# Side chains at the interface of a minibinder and a UTRA domain

The target, from a bacterial UTRA domain-containing protein: MHKIDPNRTDLIEEFDAKPDGPHSHELALALNRLRIGPLKERFIVVCTKPRREWAVARMPLERGQPLDFIEGAVFDNADDASRKVFRLRWHAVTGQEVA

The starting binder, 89 residues long: MTAKEIVEKYFPKLLEAIKNDDDDKVEELYNELIREIYFYAEEKGDWSVRRIVELGLDYMLYYLYSIGDPEEAKEKAVEALKEILERVN

Here is the predicted structure of the unmutated complex.
């Protein structure tokens, strides 16, 4: 099992620079680890206005409930939404908040 | 193995898990498919396919779990999966 070292903030910097990649092997392993977890409460990116607006949401605890859209996490591009999801997952796995 | 072949390997399994309301299996297959696509992207240098599959699977989850009518939810989730398969060539 790959463990994320919370001190490896250089991985966060790498992701920020190229959210779609190419990614280093080490960042790819970290990203795979960050996705492990239950589907409920999972952070996802939703395109809310085609080509204009992307929002970050959390899957509901119970099936059939509306998405929990994260306050302030609305962006005019998919990359910034991905950067926000990465931070939320990083915090959920490591306990560390990232700017 | 091509990105399309990887997705085609998982598509029937995802359809079955969705039909059976097997949330644990959907989670397992979601994680396995994304892991394989990441290694494919790294190995082949084709990172655009990673974004297509990752976002498409997130739409599948969104539709499957956030639409109140279960049959509509499943229809929309299957639609999202078909779109992934169409875009990955």
């Amino acid at each position: 099992m790959h463990k994320i070292d919370p001190n490896r903030t250089d991985l966060i910097e790498e992701f920020d620079a190229k959210p779609d990649g190419p990614h280093s092997h080490e960042l790819a392993l970290a990203l795979n680890r960050l996705r492990i977890g239950p589907l409920k409460e999972r952070f996802i990116v939703v395109c809310t206005k085609p080509r204009r607006e992307w929002a970050v949401a959390r899957m509901p605890l119970e099936r059939g409930q509306p998405l929990d859209f994260i306050e302030g996490a609305v962006f005019d591009n998919a990359d910034d939404a991905s950067r926000k999801v990465f931070r939320l997952r990083w915090h959920a796995v490591t306990g560390q908040e990232v700017a | 193995m091509t990105a399309k072949e990887i997705v085609e390997k998982y598509f029937p399994k995802l359809l079955e898990a969705i039909k059976n309301d097997d949330d644990d299996k959907v989670e397992e297959l979601y994680n396995e498919l994304i892991r394989e696509i990441y290694f494919y992207a790294e190995e082949k240098g084709d990172w655009s396919v990673r974004r297509i599959v990752e976002l498409g699977l997130d739409y599948m989850l969104y539709y499957l779990y956030s639409i109140g009518d279960p049959e509509e939810a499943k229809e929309k989730a299957v639609e999202a999966l078909k779109e992934i398969l169409e875009r990955v060539n």

The binder lays its second and third helices across a site made of helices, strands and loops. The target offers nonpolar surface at Pro22, Leu39 and Leu67, interspersed with charged residues such as Asp20, Arg35, Arg42 and Arg63. Every structure and every effect on binding described here comes from computation, not experiment.

## Around the target's Arg35

The first design puts leucine in place of the binder's Arg35, which only grazes target Asn32, and aspartate in place of Glu54, which forms a salt bridge with the target's Arg35. The predicted interface is likely better than that of the start, and the pair becomes the running best. Leu35, on helix 2, rests against target Asn32, while Asp54, on helix 3, keeps the salt bridge and adds a backbone hydrogen bond to the same arginine. Either replacement could account for the gain.

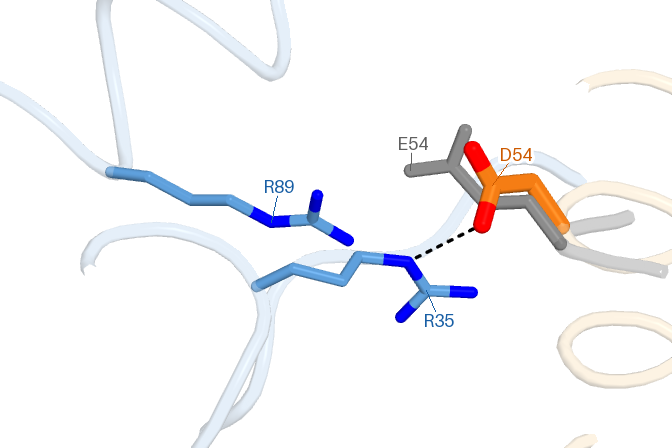
Aspartate in place of Glu54 near target Arg35 and Arg89, with the old side chain gray, the new one orange and target residues blue. Dashes in these pictures mark polar contacts in a single prediction; the text counts only contacts that most of the models share.

Next comes glycine in place of Tyr38, a helix 2 residue lying against target Leu31, Asn32 and Arg35. The replacement enhances predicted affinity and is kept. Glycine hardly reaches the target, but binder Tyr30 gains a hydrogen bond to target Arg42, and binder Arg50 gains one to target Asn32. Removing the ring may let its neighbours settle more closely.

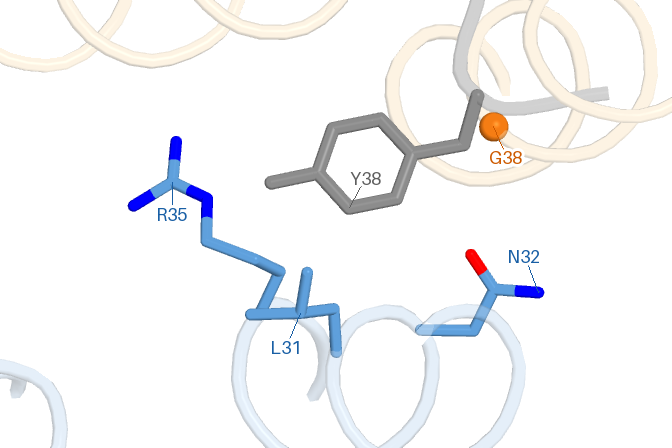
Glycine in place of Tyr38, with target Leu31, Asn32 and Arg35.

On helix 3, Arg50 touches target Leu31 and hydrogen-bonds to target Asn32 and the Ala28 backbone. Applied to the running best, tyrosine in its place disfavors modelled binding, so arginine stays. The ring only skims target Leu31 and Arg35, and binder Ile34 loses its packing. A rigid aromatic group seems to fit this space poorly.

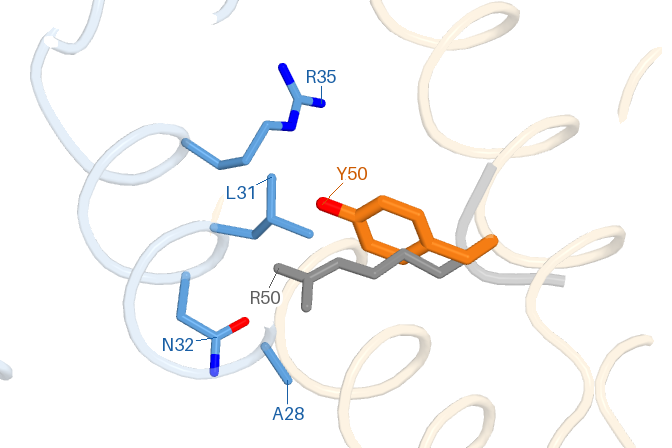
Tyrosine in place of Arg50, with target Ala28, Leu31, Asn32 and Arg35.

## The target's Arg63, Leu39 and nearby strand

The binder's loop residue Asp21 forms a salt bridge with target Arg63. With asparagine in its place, predicted affinity probably stays level with the running best, which is unchanged. The neutral amide gives up the bridge and makes only faint contact, suggesting that this charge pair contributes little.

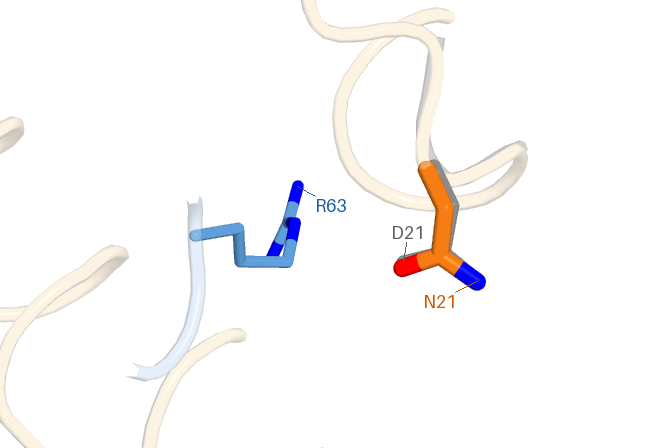
Asparagine in place of Asp21, with target Arg63.

Consider alanine in place of Tyr30, which reaches from helix 2 to lie against target Leu39 and Arg42 and hydrogen-bonds to the latter. Computed affinity is greatly lowered, and tyrosine stays. Alanine makes no lasting contact, and binder Glu27 loses its hold on target Pro38 and Leu39. The ring probably supports this whole patch.

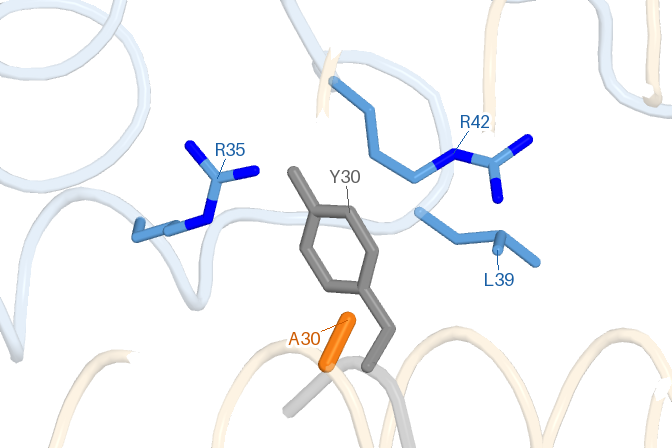
Alanine in place of Tyr30, with target Arg35, Leu39 and Arg42.

Another design has glutamine in place of Tyr59, a helix 3 residue that touches target Cys47 and hydrogen-bonds to its backbone. The modelled interface is likely better than that of the running best, and glutamine is carried forward. It makes the same contacts, while binder Tyr30 loses its hydrogen bond to target Arg42. An amide suits exposed strand backbone, but the contacts do not explain the gain.

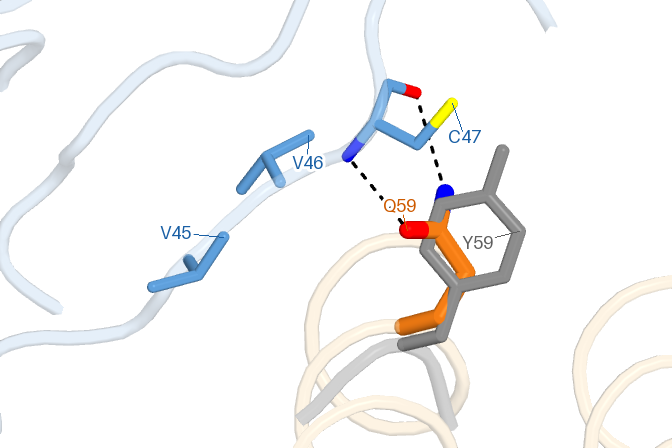
Glutamine in place of Tyr59, with target Val45, Val46 and Cys47.

## From the target's Asp20 to Gly37

Arg51, on binder helix 3, forms salt bridges with target Asp20 and Asp79 and a hydrogen bond with target Ser82. Glutamate in its place is neutral for predicted affinity and is not adopted. Those bonds disappear, leaving a negative charge near both aspartates. Simple electrostatics would suggest a penalty, and the contacts do not show why none appears.

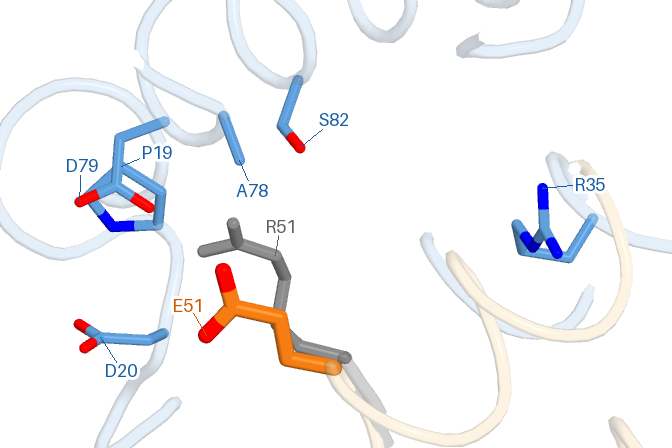
Glutamate in place of Arg51, with target residues including Asp20, Asp79 and Ser82.

On helix 2, Glu42 lies against target His25 and hydrogen-bonds to it. Methionine in its place is binding-neutral in the model, so glutamate remains. Methionine lacks the hydrogen bond but spreads over target His25, Ala28 and Leu29, and the broader packing plausibly compensates.

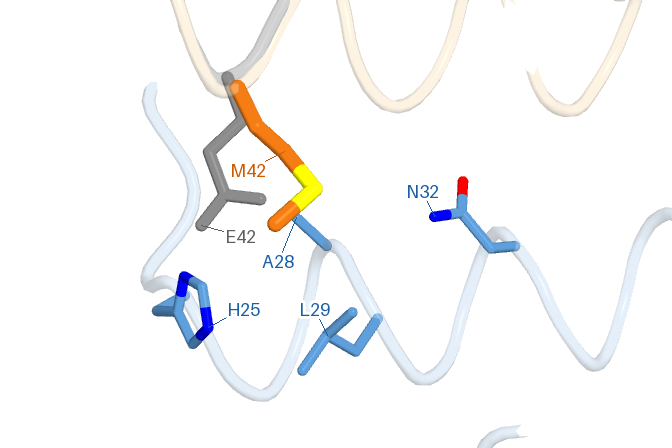
Methionine in place of Glu42, with target His25, Ala28, Leu29 and Asn32.

Asn31, also on helix 2, nestles against target Ile36 and Gly37, hydrogen-bonding to the Gly37 backbone and to target Arg42. With phenylalanine in its place, predicted affinity probably sinks far below the running best, and the design is dropped. The ring meets target Arg35 and Arg42 but can make neither bond, and binder Glu27 loses its contacts with target Pro38 and Leu39. Bulk appears to be a poor substitute for well-placed polar atoms.

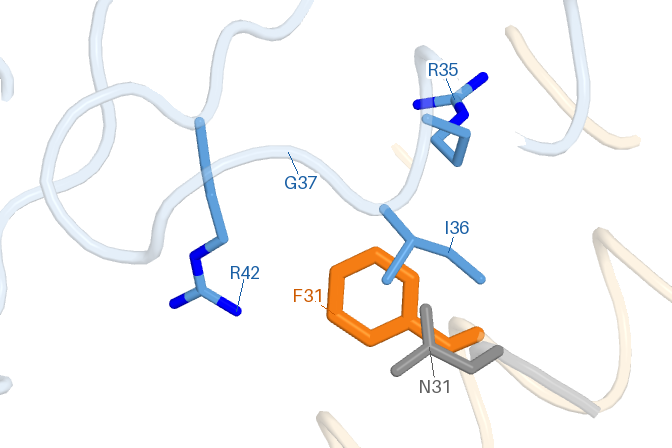
Phenylalanine in place of Asn31, with target Arg35, Ile36, Gly37 and Arg42.

Consider methionine in place of Trp47, which extends from helix 3 over target Gly21, Pro22, His23 and Ala28. Expected affinity is sharply lowered, so tryptophan stays. Methionine retains only His23, and the same Glu27 contacts vanish. A narrow, flexible chain probably cannot cover this loop as the broad indole ring does.

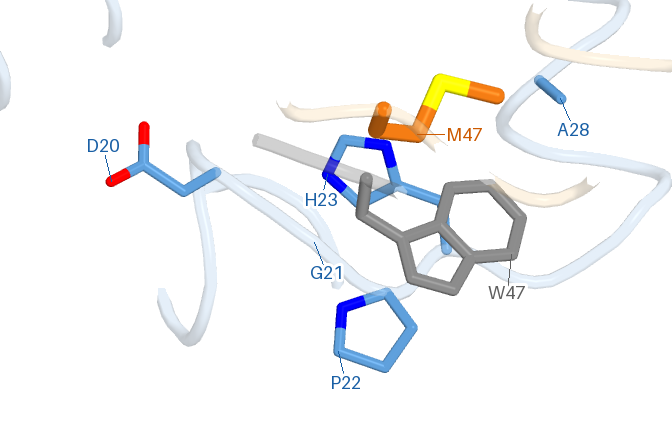
Methionine in place of Trp47, with target Asp20 through His23 and Ala28.

The next design puts alanine in place of Glu42, the partner of target His25. Its predicted interface is likely far worse than that of the running best, and it is set aside. Alanine merely brushes target His25 and Ala28, while binder Glu27 trades its loop contacts for a salt bridge with target Arg42. Since methionine is tolerated, reach seems to matter more here than negative charge.

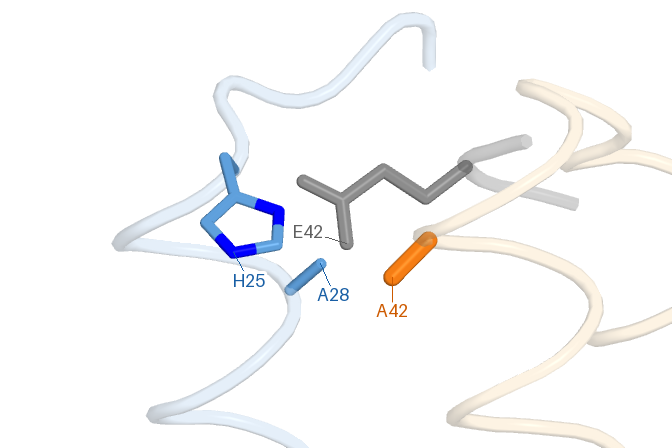
Alanine in place of Glu42, with target His25 and Ala28.

## The first half of binder helix 2

Binder Asp23 leans on target Arg63 and forms a salt bridge with it. Glycine in its place disfavors computed binding and is not kept. Little contact remains, and binder Asp21 also loses its bridge, although binder Asp24 forms one. Binder Glu27 again sheds loop contacts. Lost pairing and a more flexible helix may both contribute.

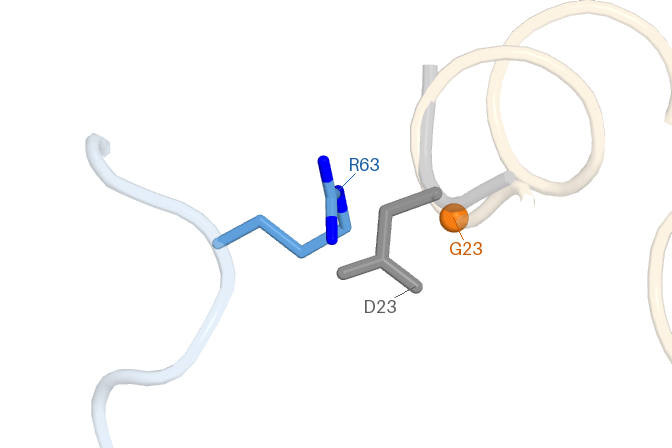
Glycine in place of Asp23 near target Arg63, with the old binder laid onto the new pose.

Now take valine in place of Asn31, whose amide bonds to target Gly37 and Arg42. Modelled affinity probably falls below the running best, so asparagine stays. Valine scarcely meets either partner, and binder Glu27 loses its hydrogen bond to the target's Leu39 backbone. With both a small and a large nonpolar residue disfavored, hydrogen bonding is the likely requirement.

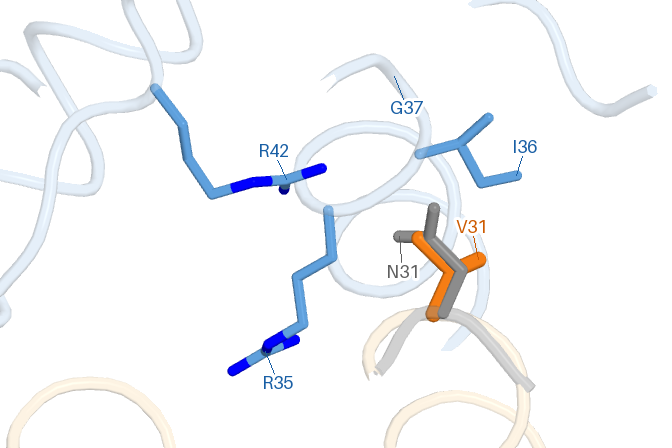
Valine in place of Asn31, with target Arg35, Ile36, Gly37 and Arg42.

## The target's His25 helix and Leu67 loop

Consider leucine in place of Arg50, which contacts target Ala28, Leu31 and Asn32 but also sits near the positive charge of target Arg35. Predicted affinity is raised, and this design becomes the running best. Leucine packs against that arginine, while binder Asp54 ceases to pack there but keeps its salt bridge. Relief of repulsion may outweigh the lost hydrogen bonds. Tyrosine also removes the charge, so leucine's more compact shape presumably matters too.

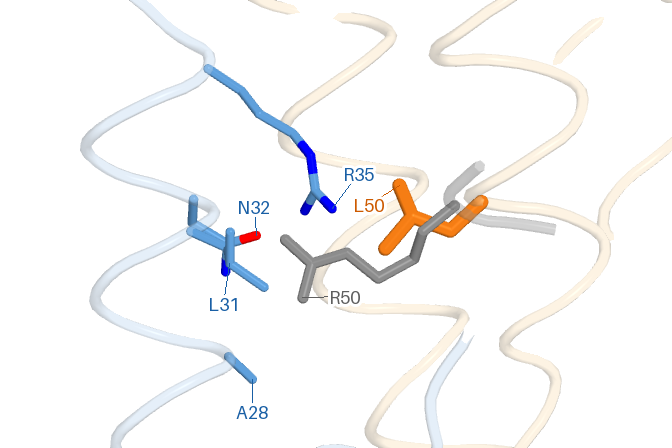
Leucine in place of Arg50, with target Ala28, Leu31, Asn32 and Arg35.

Arginine in place of Glu42 reverses the charge facing target His25. The replacement greatly reduces predicted affinity and is discarded. Arginine still touches and hydrogen-bonds to the histidine, while binder Trp47 loses contact with target Ala28. Positive charge or extra length may be unwelcome, though the contacts hardly explain so large a loss.

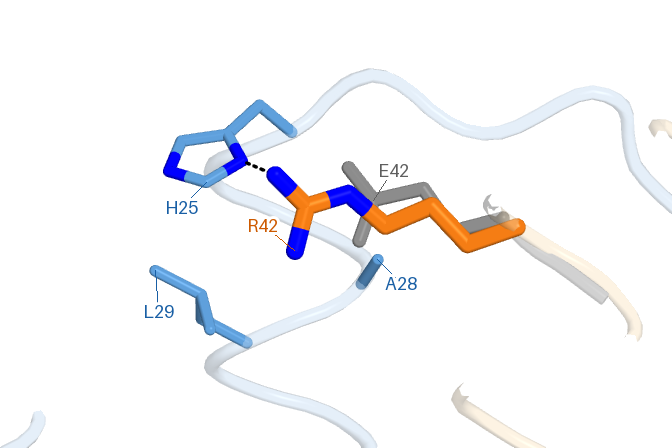
Arginine in place of Glu42, with target His25, Ala28 and Leu29.

On helix 3, Tyr62 rests on target Val46 and Leu67. Applied to the running best, leucine in its place disfavors predicted binding, and tyrosine stays. Leucine reaches only Leu67, and binder Gln59 lets go of target Cys47, despite new contacts from binder Tyr65 and Ser66. The ring probably helps by spanning both strand and loop.

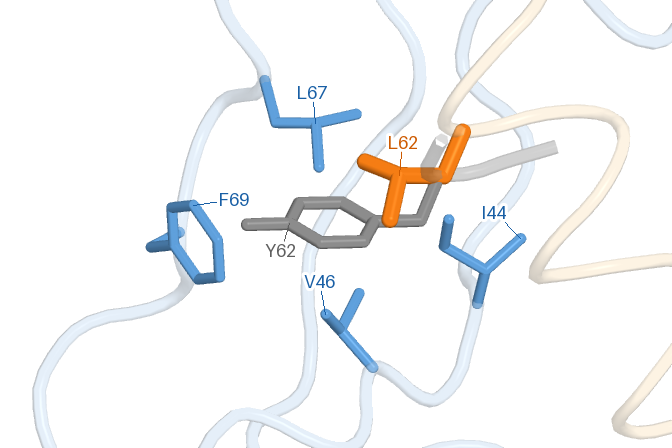
Leucine in place of Tyr62, with target Ile44, Val46, Leu67 and Phe69.

## The interface as a whole

The best design carries Leu35, Gly38, Leu50, Asp54 and Gln59. It is predicted to bind far better than the start, and its interface is modelled with confidence.

Its sequence: MTAKEIVEKYFPKLLEAIKNDDDDKVEELYNELILEIGFYAEEKGDWSVLRIVDLGLDQMLYYLYSIGDPEEAKEKAVEALKEILERVN

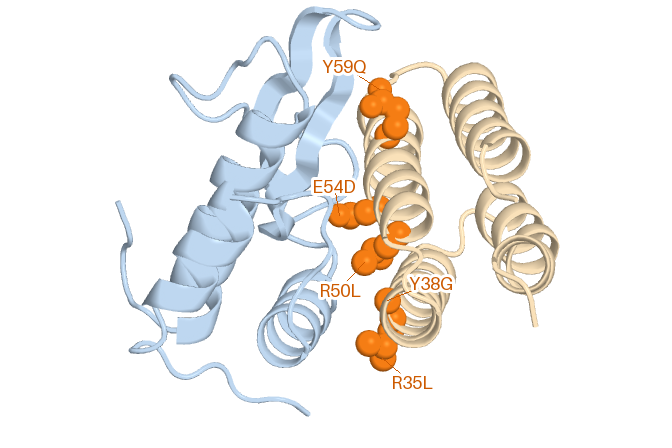
The final complex, with the target pale blue, the binder pale orange and side chains that differ from the start as orange spheres.

The predictions favor a binder with three aromatic supports: Tyr30 against target Leu39 and Arg42, Trp47 over the target's Pro22 loop, and Tyr62 across target Val46 and Leu67. They also favor amides that meet target backbone, Asn31 at Gly37 and Gln59 at Cys47, and an aspartate at position 23 beside target Arg63. Binder position 42 does best with glutamate or methionine reaching target His25. Around target Arg35, the preference is for less bulk: glycine at 38, leucine at 50, and Leu35 with Asp54, tested only as a pair.

Binder positions 21 and 51 tolerate the charge changes tried. The changes to avoid, according to the predictions, are shrinking the aromatic supports, or placing nonpolar residues at 31, glycine at 23, tyrosine at 50, or alanine or arginine at 42.